# Tuning a nanobody against a nuclear transport factor 2 family protein

The target, a nuclear transport factor 2 family protein: MSESTTHELAARYIAVWGEADAEQRRAMIQGLWADNGTHVVHPPQELRDAAEALGFPSTTLVAVGYDELETRVARSYDEFVAEGKYIFRSRDNAVRLNDLVKFNWEMVSTADGEVVGGGLEILMLTPDDQIRTDYQFPGL

The starting binder, a nanobody: QLQLVESGGGLVQAGGSMRLSCAASGSGTGPLDGWHRQAPGKQRELVAAILDGRTKVDDSVKGRFTISRDNTKNTVYLQMNSLKVEDTAVYYCARGDFLGDIYAYWGQGTQVTVSS

Structure prediction before any mutation:
């Protein structure tokens, strides 16, 4: 995968999280993730602490397969994007090493253009360059 | 912005059943939701929690209470069966935001009274 193609993958990935149309969102997810592909989140410290205090043995958030992936994306869209307050964007730093692509993303306030959040994304790819496992680290 | 409204409380006989609902209005769906209760003269205590589809229920209500979430209605439920007088309390729903504040949002509370 060329550097240009690697940056395009990160852009296509981010576009999923900003897509308002449910049918198009589903098609984009199926175009990016392999069958039974996953999205795995290391949540912020405050959420981890709360979940541990409530007795959950693992605080990792996991979505498996297209239905759960779409649910995860729809929840994020509704929370952050739907009211026009925020957008997500890639930081243009995508790098590929073998089957792994990593990049940073940002959550940007539309009111003033300030970055108000972000994270590290690590995509582990199939031989056909579909996402097998997506690891998300908010805040990194 | 996000507002939580509990409903479904009231008076019920011991042994009966009741379902509480916690509807959220506005945008925002956190991965962690909870039901808490506070009986007169007691501290608020966790009853049940749901984290991304996984559930925990306090030992005192295990087998009798079930927490669930309907994402299409943005609503969290507490199904309470085999109710006992000691379940009498004000029940509160709570929802964390996605950025990690588990107690970012609380409902006003709904009274559940279990009569003998």
């Amino acid at each position: 995968m060329s550097e240009s193609t690697t940056h395009e993958l990160a852009a296509r990935y981010i576009a999923v999280w900003g897509e308002a149309d449910a049918e198009q969102r589903r098609a984009m997810i199926q175009g990016l993730w392999a069958d039974n592909g996953t999205h795995v989140v290391h949540p912020p410290q405050e959420l981890r602490d709360a979940a541990e205090a409530l007795g959950f043995p693992s605080t990792t958030l996991v979505a498996v397969g297209y239905d759960e992936l779409e649910t995860r994306v729809a929840r994020s869209y509704d929370e952050f994007v739907a009211e026009g307050k925020y957008i997500f964007r890639s930081r243009d730093n995508a790098v590929r090493l073998n089957d792994l692509v990593k990049f940073n993303w940002e959550m940007v306030s539309t009111a003033d253009g300030e970055v108000v959040g972000g994270g590290l994304e690590i995509l582990m790819l199939t031989p056909d360059d579909q996402i097998r496992t997506d690891y998300q680290f908010p805040g990194l | 912005q996000l507002q939580l409204v509990e409903s479904g409380g009231g008076l019920v006989q011991a042994g009966g059943s009741m379902r509480l609902s916690c509807a959220a209005s506005g945008s925002g769906t956190g991965p962690l939701d909870g039901w808490h209760r506070q009986a007169p003269g007691k501290q608020r205590e966790l009853v049940a929690a749901i984290l991304d589809g996984r559930t925990k229920v306090d030992d005192s209500v295990k087998g009798r209470f079930t927490i669930s979430r309907d994402n299409t209605k943005n609503t969290v439920y507490l199904q309470m069966n085999s109710l006992k007088v000691e379940d009498t309390a004000v029940y509160y729903c709570a929802r964390g935001d996605f950025l990690g504040d588990i107690y970012a949002y609380w409902g006003q509370g709904t009274q559940v009274t279990v009569s003998s």

The target site has a hydrophobic patch (Leu47, Ala50, Ala51, Leu54, Phe56, Leu61), accessible backbone from Ser58 to Val62, and a charged helix bearing Arg72, Arg75, Asp78 and Glu79. Numbering is sequential along each chain, not by an antibody scheme.

All structures and outcomes here are computed, and none has been tested experimentally. Each round modifies the parent, the best design so far.

## 1. Position 28

Does changing glycine 28 to asparagine weaken or strengthen binding?

Prediction: Neither; modelled binding is about steady, and the parent stays. In the binder's CDR1, Gly28 only grazes target Asp78 and Glu79. Asn28 rests against target Arg75, with no evident benefit.

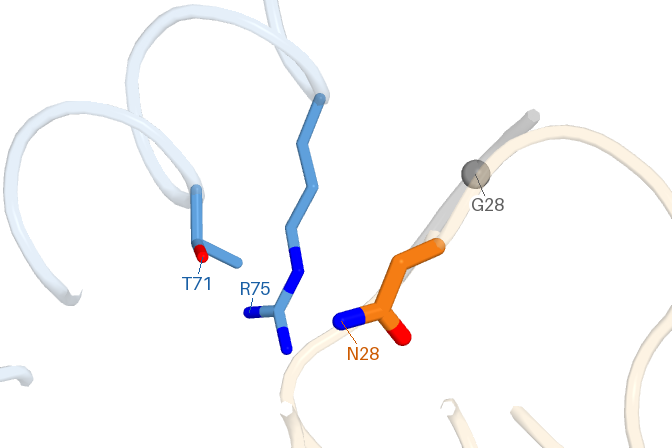
Glycine 28 to asparagine near target Thr71 and Arg75, with the parent overlaid on the new pose (old side chain gray, new orange, target blue). Here and below, any dashes link polar atoms that lie close in one sampled model; the discussion ignores those that don't recur across predictions.

## 2. Positions 32 and 97

Do leucine 32 to valine and aspartate 97 to tyrosine leave binding better or worse?

Prediction: Far worse, with no reliable pose computed. The parent's Leu32 lies against target Leu47 and Leu54, while its Asp97, in CDR3, brushes target Glu79. Shortened hydrophobic reach or added aromatic bulk could be responsible.

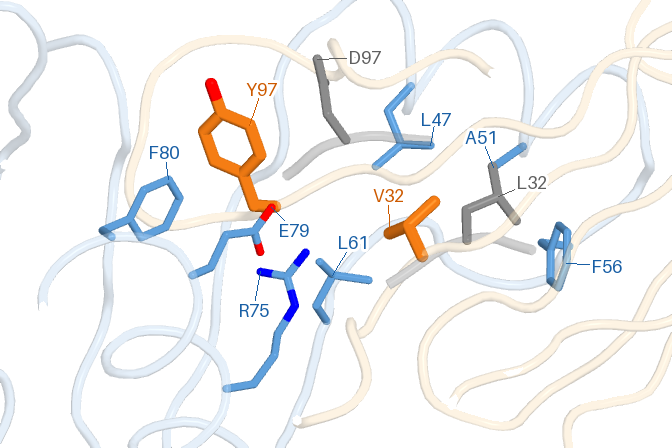
Leucine 32 to valine and aspartate 97 to tyrosine, with target Leu47, Phe56 and Glu79.

## 3. Position 54

How does arginine 54 to leucine affect the favorability of binding?

Prediction: It is expected to go down. In CDR2, Arg54 contacts target Phe56 and hydrogen-bonds to the backbone of Ser58 and Thr60. Leucine touches target Phe56 and Pro57, but its side chain cannot donate those bonds. A new bond from binder Ser27 to target Asp78's backbone apparently fails to compensate.

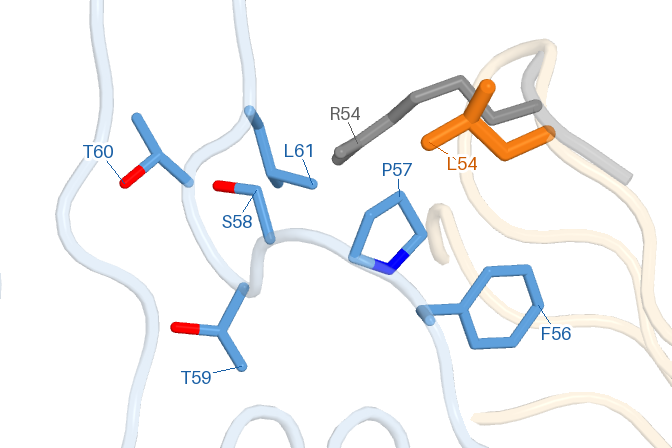
Arginine 54 to leucine beside target Phe56 through Leu61.

## 4. Positions 28 and 101

Do glycine 28 to serine and aspartate 101 to glutamate bring stronger binding?

Prediction: No; computed binding roughly matches the parent's, so neither is kept. Before and after, binder residue 28 skims the charged helix and residue 101 skims target Glu46, probably too lightly for these mild replacements to matter.

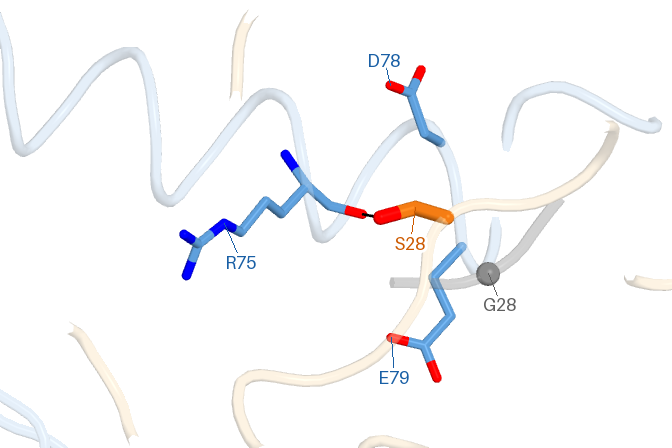
Glycine 28 to serine near target Arg75, Asp78 and Glu79.

## 5. Positions 52 and 100

Do aspartate 52 to asparagine and glycine 100 to leucine weaken or strengthen binding?

Prediction: They greatly weaken modelled binding. Neutral Asn52 in CDR2 still touches target Leu61 and bonds to Val62's backbone, but loses the salt bridge to Arg72. In CDR3, Leu100 gives up glycine's backbone bond with target Leu47 and takes over the contact with target Phe80 from binder Phe98. Either replacement could account for the drop.

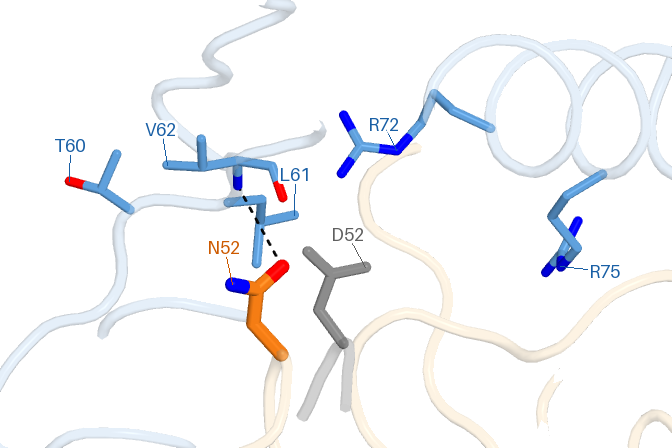
Aspartate 52 to asparagine, with target Leu61, Val62 and Arg72.

## 6. Position 52

Does aspartate 52 to tyrosine leave binding better or worse?

Prediction: Far worse, and the computed placement is uncertain. Tyrosine lacks the charge that pairs with target Arg72 and may be too large for aspartate's place beside target Leu61 and Val62.

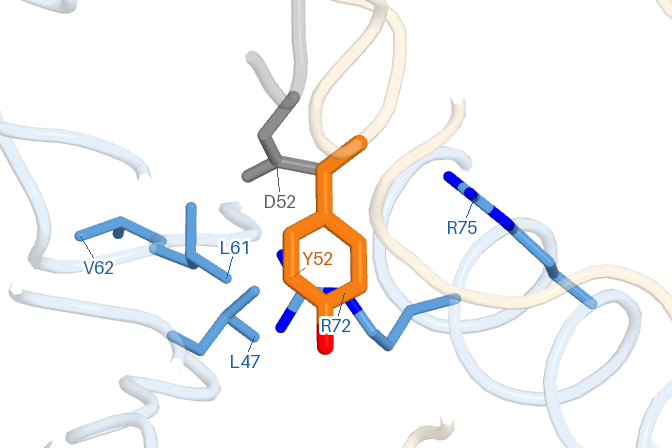
Aspartate 52 to tyrosine, with target Leu61, Val62 and Arg72.

## 7. Position 32

How does leucine 32 to isoleucine affect the favorability of binding?

Prediction: Little change is expected, and the parent stays. The equally hydrophobic isomer keeps the contacts with target Leu47 and Leu54. Extra packing between binder Phe98 and target Glu79 brings no clear gain.

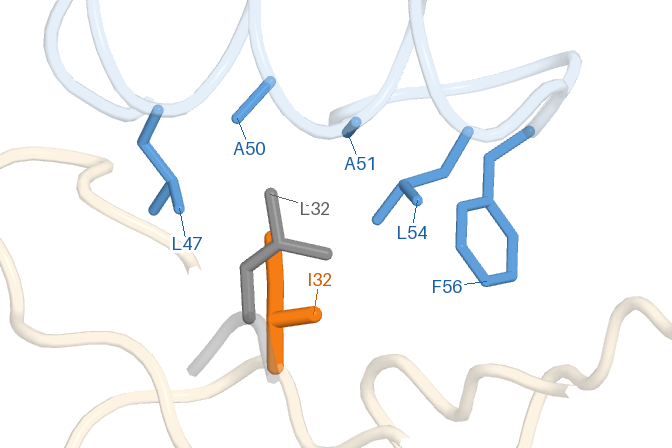
Leucine 32 to isoleucine near target Leu47 and Leu54.

## 8. Positions 50 and 51

Do isoleucine 50 to tryptophan and leucine 51 to isoleucine bring stronger binding?

Prediction: No; modelled binding weakens sharply, and no dependable pose emerges. The parent's Ile50 hardly reaches target Phe56, whereas its Leu51 sits against Phe56 and Leu61. Tryptophan's bulk or isoleucine's branching near the backbone might distort CDR2.

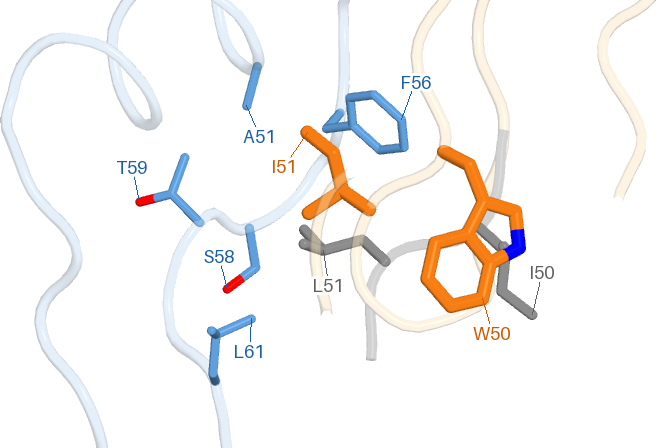
Isoleucine 50 to tryptophan and leucine 51 to isoleucine, with target Phe56 and Leu61.

## 9. Positions 28 and 100

Do glycine 28 to alanine and glycine 100 to glutamine weaken or strengthen binding?

Prediction: They weaken computed binding. Ala28 stays peripheral, while Gln100 trades the backbone bond with target Leu47 for contact with Met107. Binder Ile102 gains target Leu47, but binder Pro31, Leu32 and Phe98 each lose a hydrophobic partner. Position 100 is the likelier cause, though it is not tested alone.

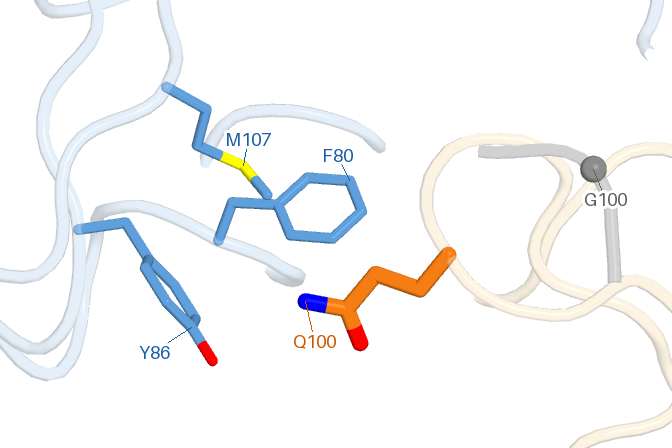
Glycine 100 to glutamine near target Phe80, Tyr86 and Met107, with the parent overlaid on the new pose.

## 10. Positions 32 and 98

Do leucine 32 to aspartate and phenylalanine 98 to asparagine leave binding better or worse?

Prediction: Far worse, without a trustworthy computed pose. In the parent, Leu32 covers target Leu47 and Leu54, and Phe98 meets target Phe80. Polar replacements probably suit these oily surfaces poorly, though their separate effects are unknown.

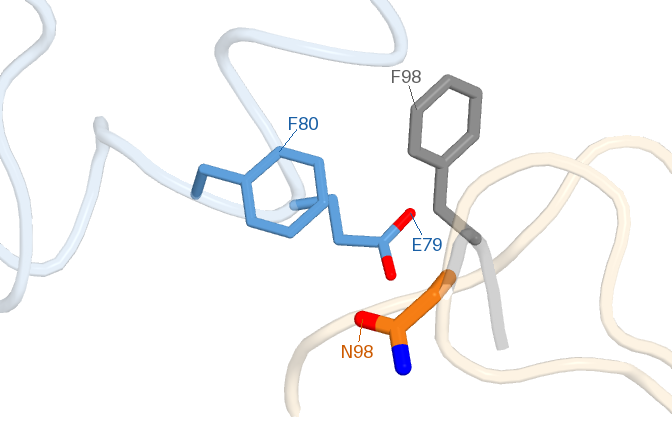
Phenylalanine 98 to asparagine near target Glu79 and Phe80, with the variant overlaid on the parent's pose.

## 11. Position 51

How does leucine 51 to phenylalanine affect the favorability of binding?

Prediction: It is expected to go up, and this design becomes the parent. The ring keeps leucine's contacts with target Phe56 and Leu61 and adds Leu47, Ala51 and Thr59, suggesting that it fills the patch more completely. Binder Arg54 gains a hydrogen bond to target Ser58, while framework Leu46 leaves target Leu54.

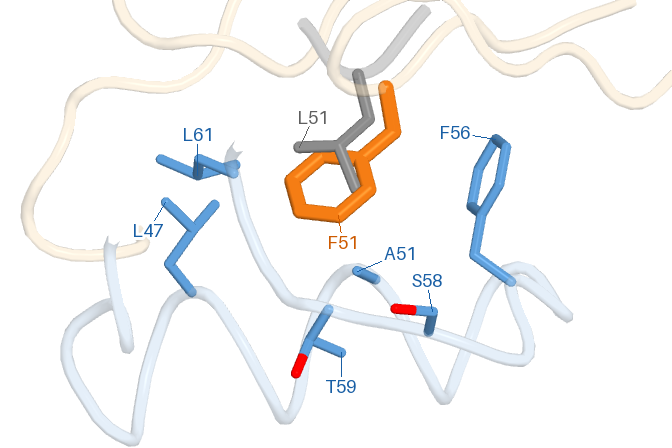
Leucine 51 to phenylalanine among target Leu47, Ala51, Phe56, Thr59 and Leu61.

## 12. Position 30

Does glycine 30 to phenylalanine bring stronger binding?

Prediction: No, modelled binding weakens. Gly30 in CDR1 grazes target Glu79, while Phe30 reaches target Leu47. That contact does not explain the decline; perhaps the loop needs glycine's flexibility.

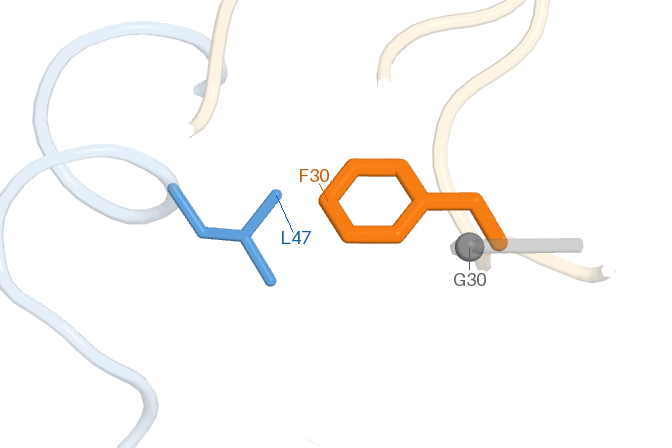
Glycine 30 to phenylalanine beside target Leu47.

## 13. Positions 96 and 101

Do glycine 96 to isoleucine and aspartate 101 to lysine weaken or strengthen binding?

Prediction: They strengthen computed binding, and both CDR3 replacements carry forward. Gly96 has no stable target contact, but Ile96 replaces binder Ile102 against target Ala50. Binder Leu32 also gains target Ala51, and Phe98 gains target Val41. Residue 101 makes no lasting contact in either form, so packing is a plausible explanation, but the charge reversal may contribute.

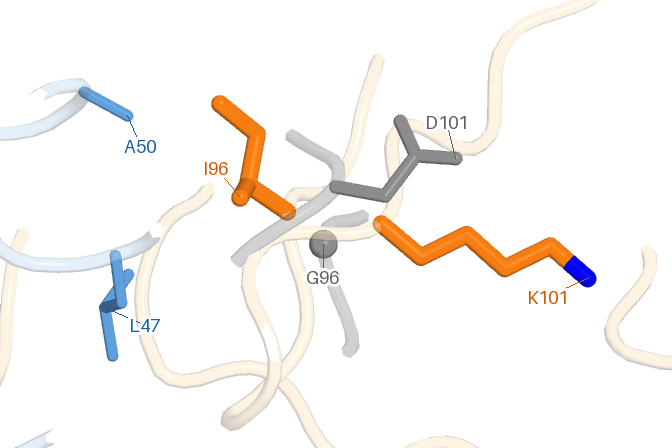
Glycine 96 to isoleucine and aspartate 101 to lysine, with target Leu47 and Ala50.

## 14. Position 32

In this parent, does leucine 32 to isoleucine leave binding better or worse?

Prediction: Worse, as modelled. Both isomers touch target Leu47, Ala50, Ala51 and Leu54. However, binder Phe51 loses target Leu47 and binder Phe98 loses target Val41 and Pro43, which seems to outweigh new CDR3 contacts with target Glu46 and Phe80. A replacement tolerated in round 7 can be costly in a different parent.

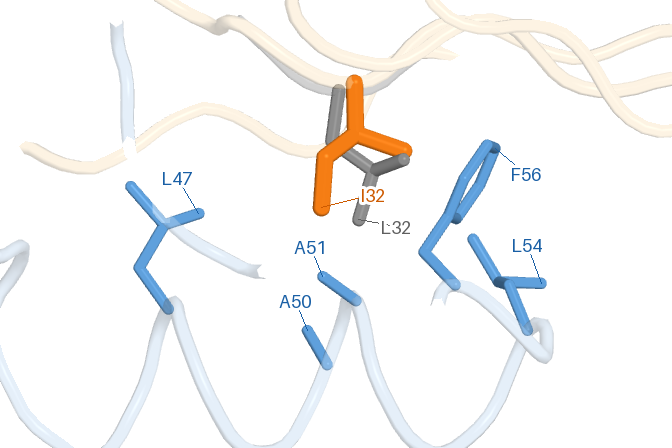
Leucine 32 to isoleucine among target Leu47, Ala50, Ala51 and Leu54.

## 15. Position 31

How does proline 31 to tryptophan affect the favorability of binding?

Prediction: It is expected to fall steeply. Trp31 in CDR1 keeps proline's contacts with target Leu47 and Leu61 and adds Arg72. Although other contacts also form, binder Arg54 loses a bond to target Ser58, and binder Phe98 parts from target Val41 and Pro43. Exchanging a compact, rigid residue for a bulky one may unsettle its neighbors.

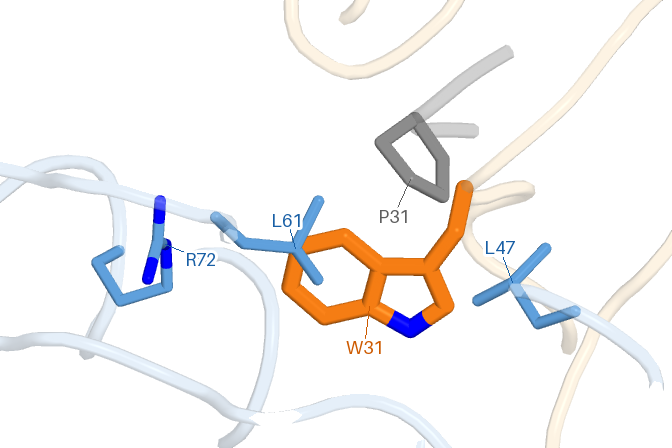
Proline 31 to tryptophan, with target Leu47, Leu61 and Arg72.

## 16. Position 98

Does phenylalanine 98 to tyrosine bring stronger binding?

Prediction: No, computed binding weakens. In this parent, Phe98 nestles among target Val41, Pro43, Pro44, Leu61 and Pro138; tyrosine retains only Leu61. Its hydroxyl probably fits this nonpolar pocket poorly. Binder Ile96 also shifts from target Ala50 to Leu47.

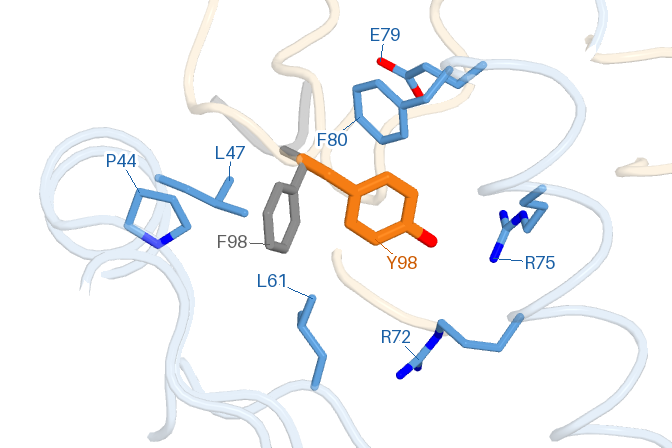
Phenylalanine 98 to tyrosine, with target Pro44, Leu47, Leu61 and Phe80.

## What this target wants

The best design comes from round 13 and combines leucine 51 to phenylalanine, glycine 96 to isoleucine and aspartate 101 to lysine. It is predicted to bind far better than the start, with a confidently modelled interface.

Its sequence: QLQLVESGGGLVQAGGSMRLSCAASGSGTGPLDGWHRQAPGKQRELVAAIFDGRTKVDDSVKGRFTISRDNTKNTVYLQMNSLKVEDTAVYYCARIDFLGKIYAYWGQGTQVTVSS

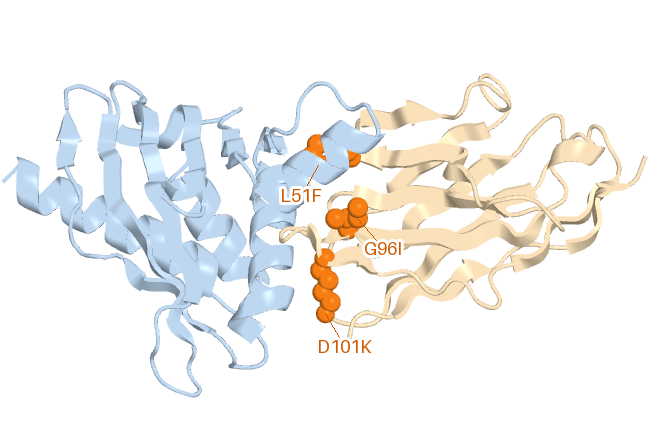
The final complex, with the target pale blue, the binder pale orange and the replaced side chains as orange spheres.

The predictions favor closely fitted nonpolar side chains on the target's hydrophobic patch: compact proline at binder position 31, leucine at 32 and phenylalanine at 51. Position 98 prefers phenylalanine to tyrosine in the proline-lined pocket, and Ile96 is favored together with Lys101. Alongside this core, the predictions favor binder Asp52 to pair with target Arg72, and binder Arg54 to bond to the target backbone.

They argue against large aromatics at binder positions 30, 31 and 52. Less certainly, because the replacements come in pairs, they also disfavor polar residues at 32, tryptophan at 50 and the loss of Gly100. The replacements tried at peripheral position 28 offer no predicted gain.